A tryptophan, the only one in this anti-sigma factor antagonist from Roseburia, sits at the end of a helix that carries two leucines and lies beside a beta strand. That helix and strand form the site for the nanobody discussed here. All structures and binding outcomes below come from computation, and none has been measured.

Target sequence: MEAAYRKEADCMIVPMPREVDHHVAGNMSREIDLLAESWHVHRIVFDFAGTDFMDSSGIGILIGRKKTMDMHAGKVTAVNLGERVYKIFEKSGLFQIISLEEEEK

Starting nanobody, numbered sequentially along its chain: EVQLVESGGGVVQPGRSLRLSCAASGFTVSSAELHWVRQAPGKGLEWIGNIFSDGDIDYNPSLKSLVTISRDDSTNTLYLQMNSLRAEDTAIYYCARIEPLGRTGDNPIVKIFWGKGTLVTVSS

In the starting model, the nanobody's CDR3 runs along the target strand, forming backbone hydrogen bonds with Tyr5 and Lys7. CDR3 also joins CDR1 and the framework in covering the target helix around Leu34, Leu35 and Trp39. Each step mutates the running best, initially this starting nanobody.

The first step changes CDR3 asparagine 107 to lysine. The asparagine rests against the target's Lys7 and Glu8. The variant is predicted to bind worse. It has no reliable pose, so repulsion from Lys7 is only a possible explanation.

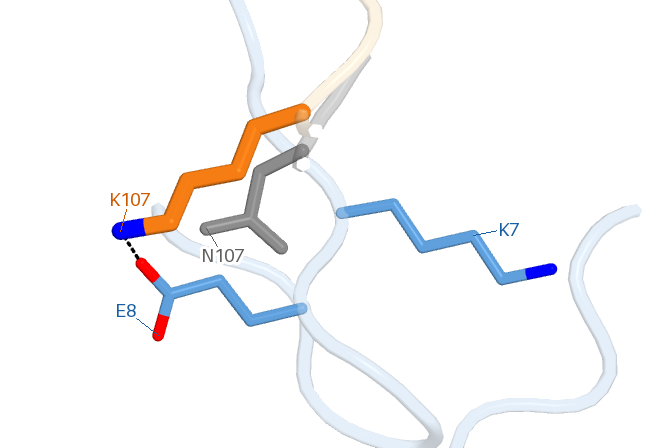
Asparagine 107 (gray) to lysine (orange), with target Lys7 and Glu8 in blue. Throughout, dashed lines are the polar contacts of just the one model drawn; the text goes by what most predictions agree on, which may be fewer bonds.

Next comes isoleucine 112 to threonine, at a CDR3 position lying against Glu31, Leu34 and Leu35 of the target helix. The mutation is predicted to be neutral and is not kept. Its contacts are uncertain, but threonine's similar beta-branched shape may suffice here.

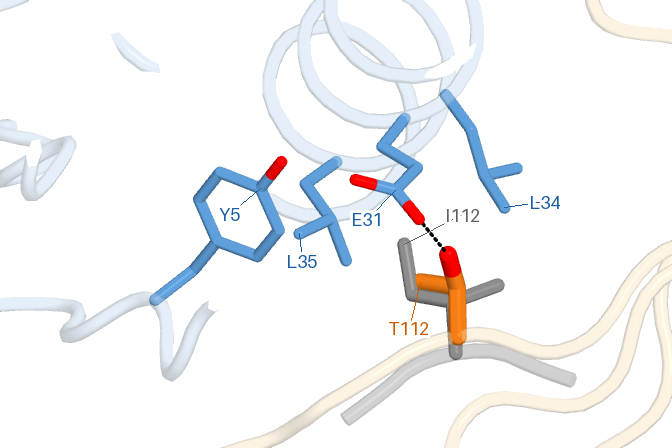
Isoleucine 112 to threonine, beside target Tyr5, Glu31, Leu34 and Leu35.

Mutating isoleucine 112 to valine trims one carbon from the side chain on that same helical patch. The modelled interface holds about level, and isoleucine stays. No dependable pose emerges, though the result suggests that the extra carbon contributes little.

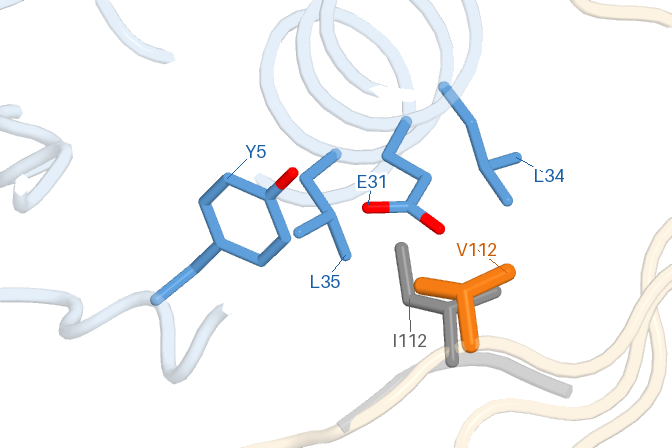
Isoleucine 112 to valine, with target Tyr5, Glu31, Leu34 and Leu35.

At the base of CDR3, alanine 96 to tyrosine replaces a residue that only grazes the target's Leu34. The result is a predicted loss. The ring cannot be placed with confidence, but it may be too large for the space beside the helix.

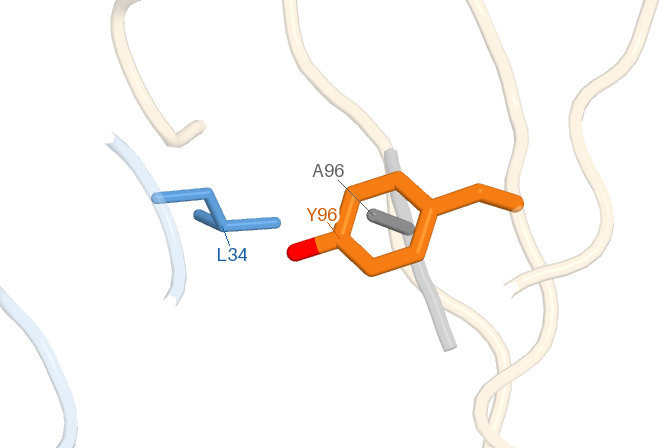
Alanine 96 to tyrosine, near target Leu34.

Isoleucine 112 to tyrosine puts an aromatic ring where the isoleucine meets target Glu31, Leu34 and Leu35. This variant is a poorer predicted binder. Its geometry is unresolved, but since two smaller residues are tolerated, excess bulk is a plausible cause.

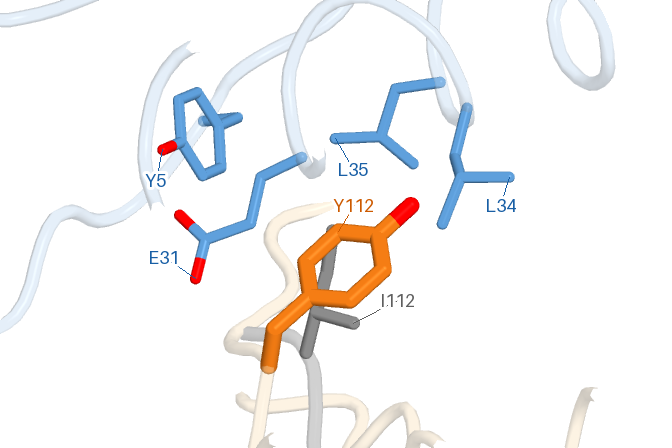
Isoleucine 112 to tyrosine, among target Tyr5, Glu31, Leu34 and Leu35.

Back beside the target's Lys7 and Glu8, the next step takes asparagine 107 to threonine. The modelled interface deteriorates, leaving no trustworthy pose. Threonine is uncharged, so repulsion cannot explain both losses at this position, and asparagine's shape may matter.

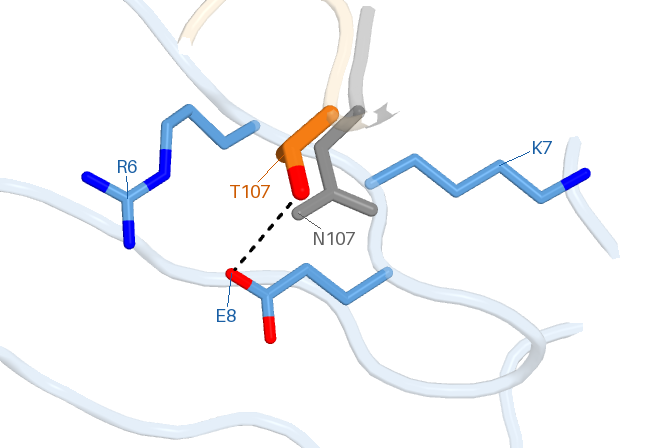
Asparagine 107 to threonine, alongside target Arg6, Lys7 and Glu8.

Valine 110 to alanine alters a CDR3 residue that spans both parts of the site: its backbone hydrogen-bonds to target Tyr5 while it nestles against Leu35 and Trp39. The mutation is predicted to be deleterious. Lost hydrophobic contact is the likely reason, although there is no firm pose to confirm it.

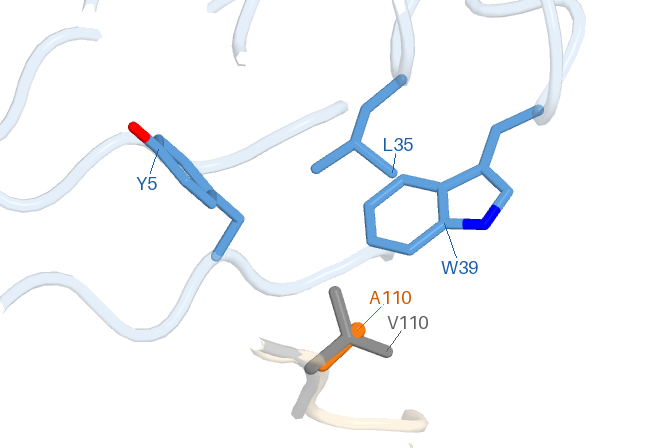
Valine 110 to alanine, with target Tyr5, Leu35 and Trp39.

One position along, lysine 111 to arginine changes a residue that just brushes the target's Glu2 and Ala3. The variant is predicted to bind better and becomes the running best. Arginine touches those residues just as lightly, so the contacts do not explain the gain.

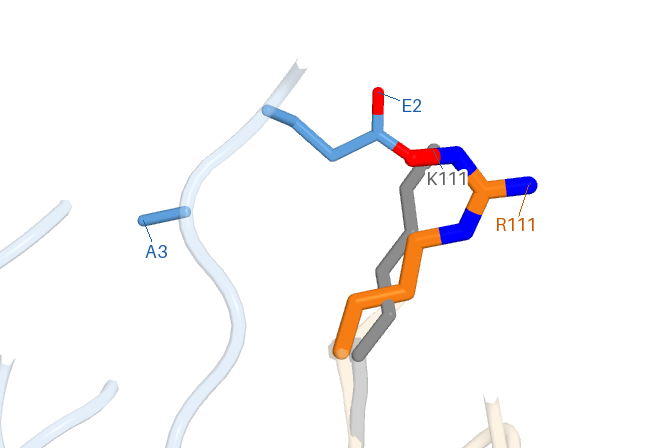
Lysine 111 to arginine, near target Glu2 and Ala3.

From there, arginine 111 to tryptophan swaps the charge near target Glu2 and Ala3 for a large ring. This brings a predicted loss, and Arg111 stays. The new contacts are unknown, but a flexible, positive side chain may suit this acidic edge better.

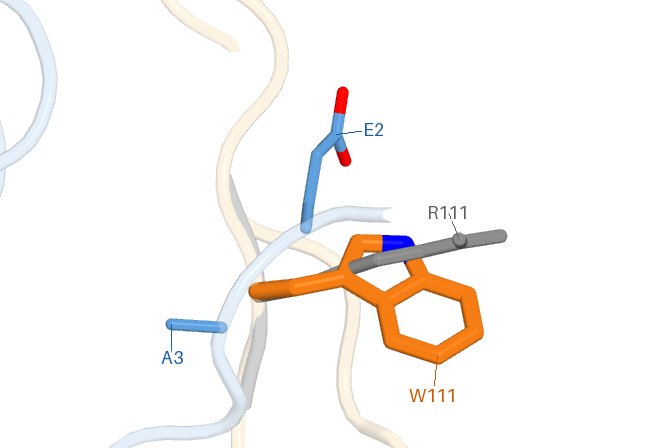
Arginine 111 to tryptophan, near target Glu2 and Ala3.

The next mutation is proline 108 to glutamate, in CDR3. The proline leans on the target's Lys7 and shares a backbone hydrogen bond with it. The modelled interface deteriorates sharply. No credible pose shows a salt bridge to the lysine, and the charge may be costly to accommodate beside the paired backbones.

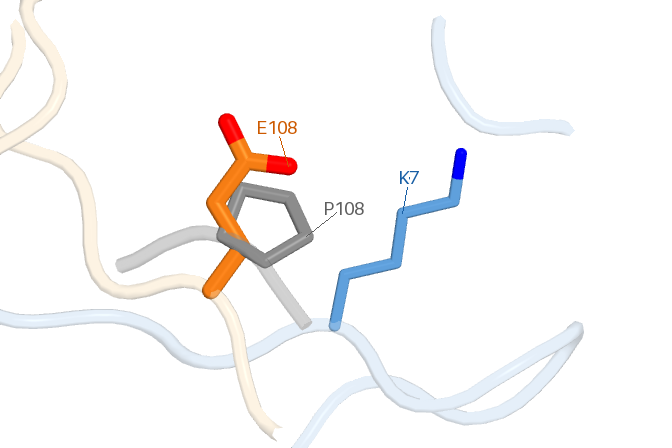
Proline 108 to glutamate, beside target Lys7.

Isoleucine 112 to aspartate brings a negative charge to the contact with target Glu31, Leu34 and Leu35. The variant is predicted to bind far worse. Its placement is uncertain, but a carboxylate would probably shed water against the leucines while being repelled by Glu31.

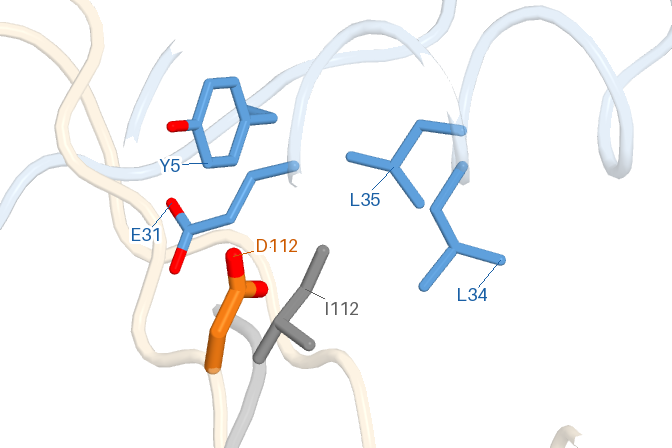
Isoleucine 112 to aspartate, laid onto the earlier design's pose, with target Tyr5, Glu31, Leu34 and Leu35.

Isoleucine 112 to arginine presents the opposite charge to the same three target residues. The predicted loss is again large, with no reliable pose. Since both charges fare badly, a compact fit against the leucines seems to matter more than pairing with Glu31.

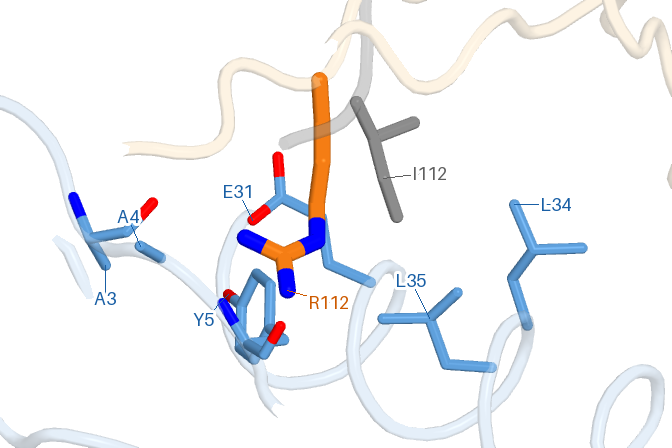
Isoleucine 112 to arginine, laid onto the earlier design's pose, with target residues including Glu31, Leu34 and Leu35.

Asparagine 107 to aspartate keeps the shape of the residue touching target Lys7 and Glu8 but adds a charge. Predicted binding is essentially unchanged, so asparagine remains. Aspartate retains both contacts, with its charge close to that of Glu8. This fits a preference for shape, perhaps with attraction to Lys7 offsetting the repulsion.

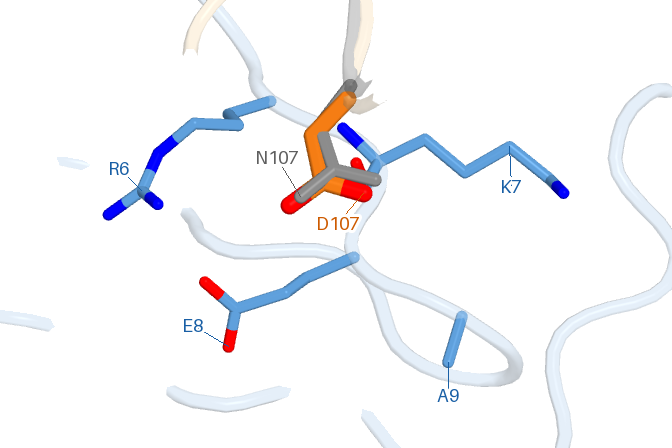
Asparagine 107 to aspartate, alongside target Arg6, Lys7, Glu8 and Ala9.

Proline 108 to leucine replaces the ring lying against target Lys7 with a more flexible hydrophobic side chain. The modelled interface improves greatly, and Leu108 joins Arg111 in the running best. Leucine keeps the backbone hydrogen bond to Lys7 but loses the packing against it, while the binder's Asn107 gains contact with target Arg6. Removing proline's constraint may let the loop settle along the strand. Glutamate removes it too, however, so the nonpolar side chain probably matters as well.

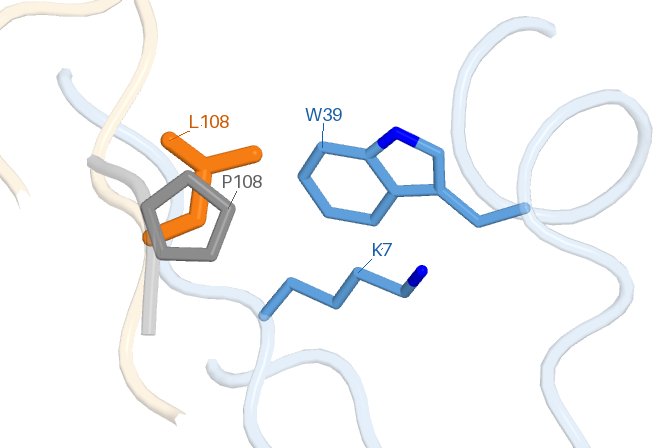
Proline 108 to leucine, with target Lys7 and Trp39.

On this new background, valine 110 to alanine again shortens the residue that pairs with target Tyr5 and touches Leu35 and Trp39. The variant is a far poorer predicted binder, and valine stays. Alanine keeps the backbone bond and the Trp39 contact but no longer reaches Leu35. The binder's Leu108 now meets Trp39, yet its Trp47 and Asn60 lose hydrogen bonds to target Glu37, and its Asn107 leaves target Arg6. Valine's methyl groups thus appear to help seat the whole nanobody.

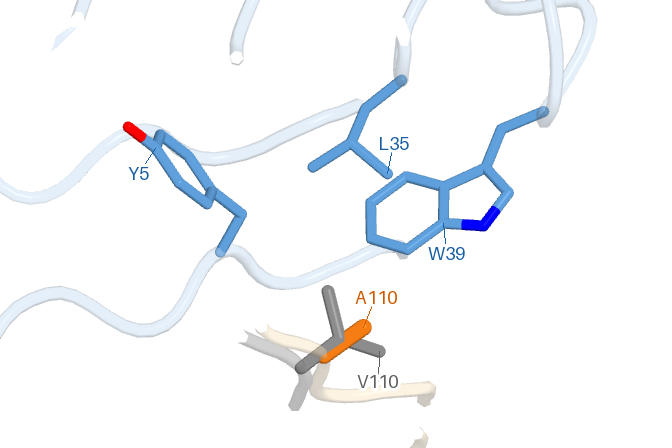
Valine 110 to alanine, shown with target Tyr5, Leu35 and Trp39.

Isoleucine 98 to valine shortens a CDR3 side chain resting on the target's Leu35. The mutation is predicted to be beneficial and is kept. Valine still reaches Leu35, while target Leu34 gains contact with the binder's framework Val37 and loses it with Ile112. The smaller residue may let the helix settle closer to the framework.

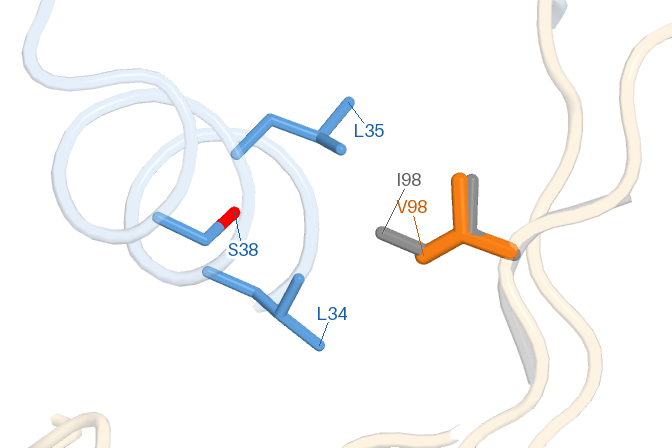
Isoleucine 98 to valine, beside target Leu34, Leu35 and Ser38.

The best design overall combines lysine 111 to arginine, proline 108 to leucine and isoleucine 98 to valine. It is predicted to bind far better than the start, and its interface is modelled with confidence.

Final sequence: EVQLVESGGGVVQPGRSLRLSCAASGFTVSSAELHWVRQAPGKGLEWIGNIFSDGDIDYNPSLKSLVTISRDDSTNTLYLQMNSLRAEDTAIYYCARVEPLGRTGDNLIVRIFWGKGTLVTVSS

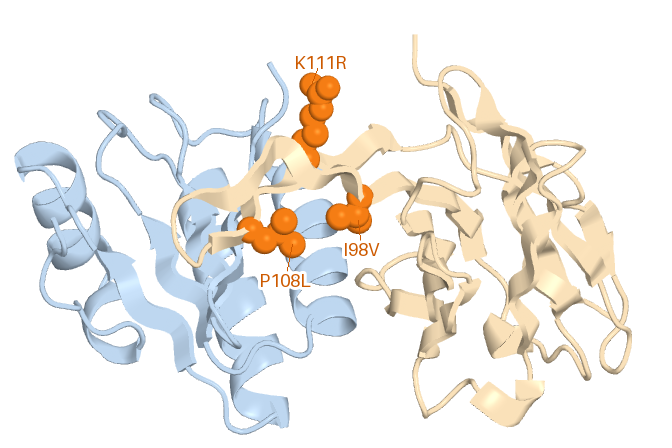
The final complex, with the target pale blue, the nanobody pale orange and the side chains that differ from the start as orange spheres.

For this target, the predictions favor a binder that pairs with the strand while covering the helix with compact, nonpolar side chains. Along the strand, the binder's Leu108 and Val110 supply backbone hydrogen bonds to Lys7 and Tyr5, with valine also reaching target Leu35 and Trp39. Position 107 does best with asparagine or the similarly shaped aspartate, and 111 with arginine. Against the helix, the preference is for valine at 98 and an uncharged, beta-branched residue at 112.

Around these, the binder's His35, Val37, Leu45 and Trp114 enclose target Leu34. Hydrogen bonds run from its Trp114 to target Glu31, from Trp47 and Asn60 to target Glu37, and from Asp58 to target His40, although no step tests these supporting positions. The predictions argue against a charge at 112, glutamate at 108, large aromatics at 96, 111 or 112, lysine or threonine at 107, and shrinking Val110 to alanine.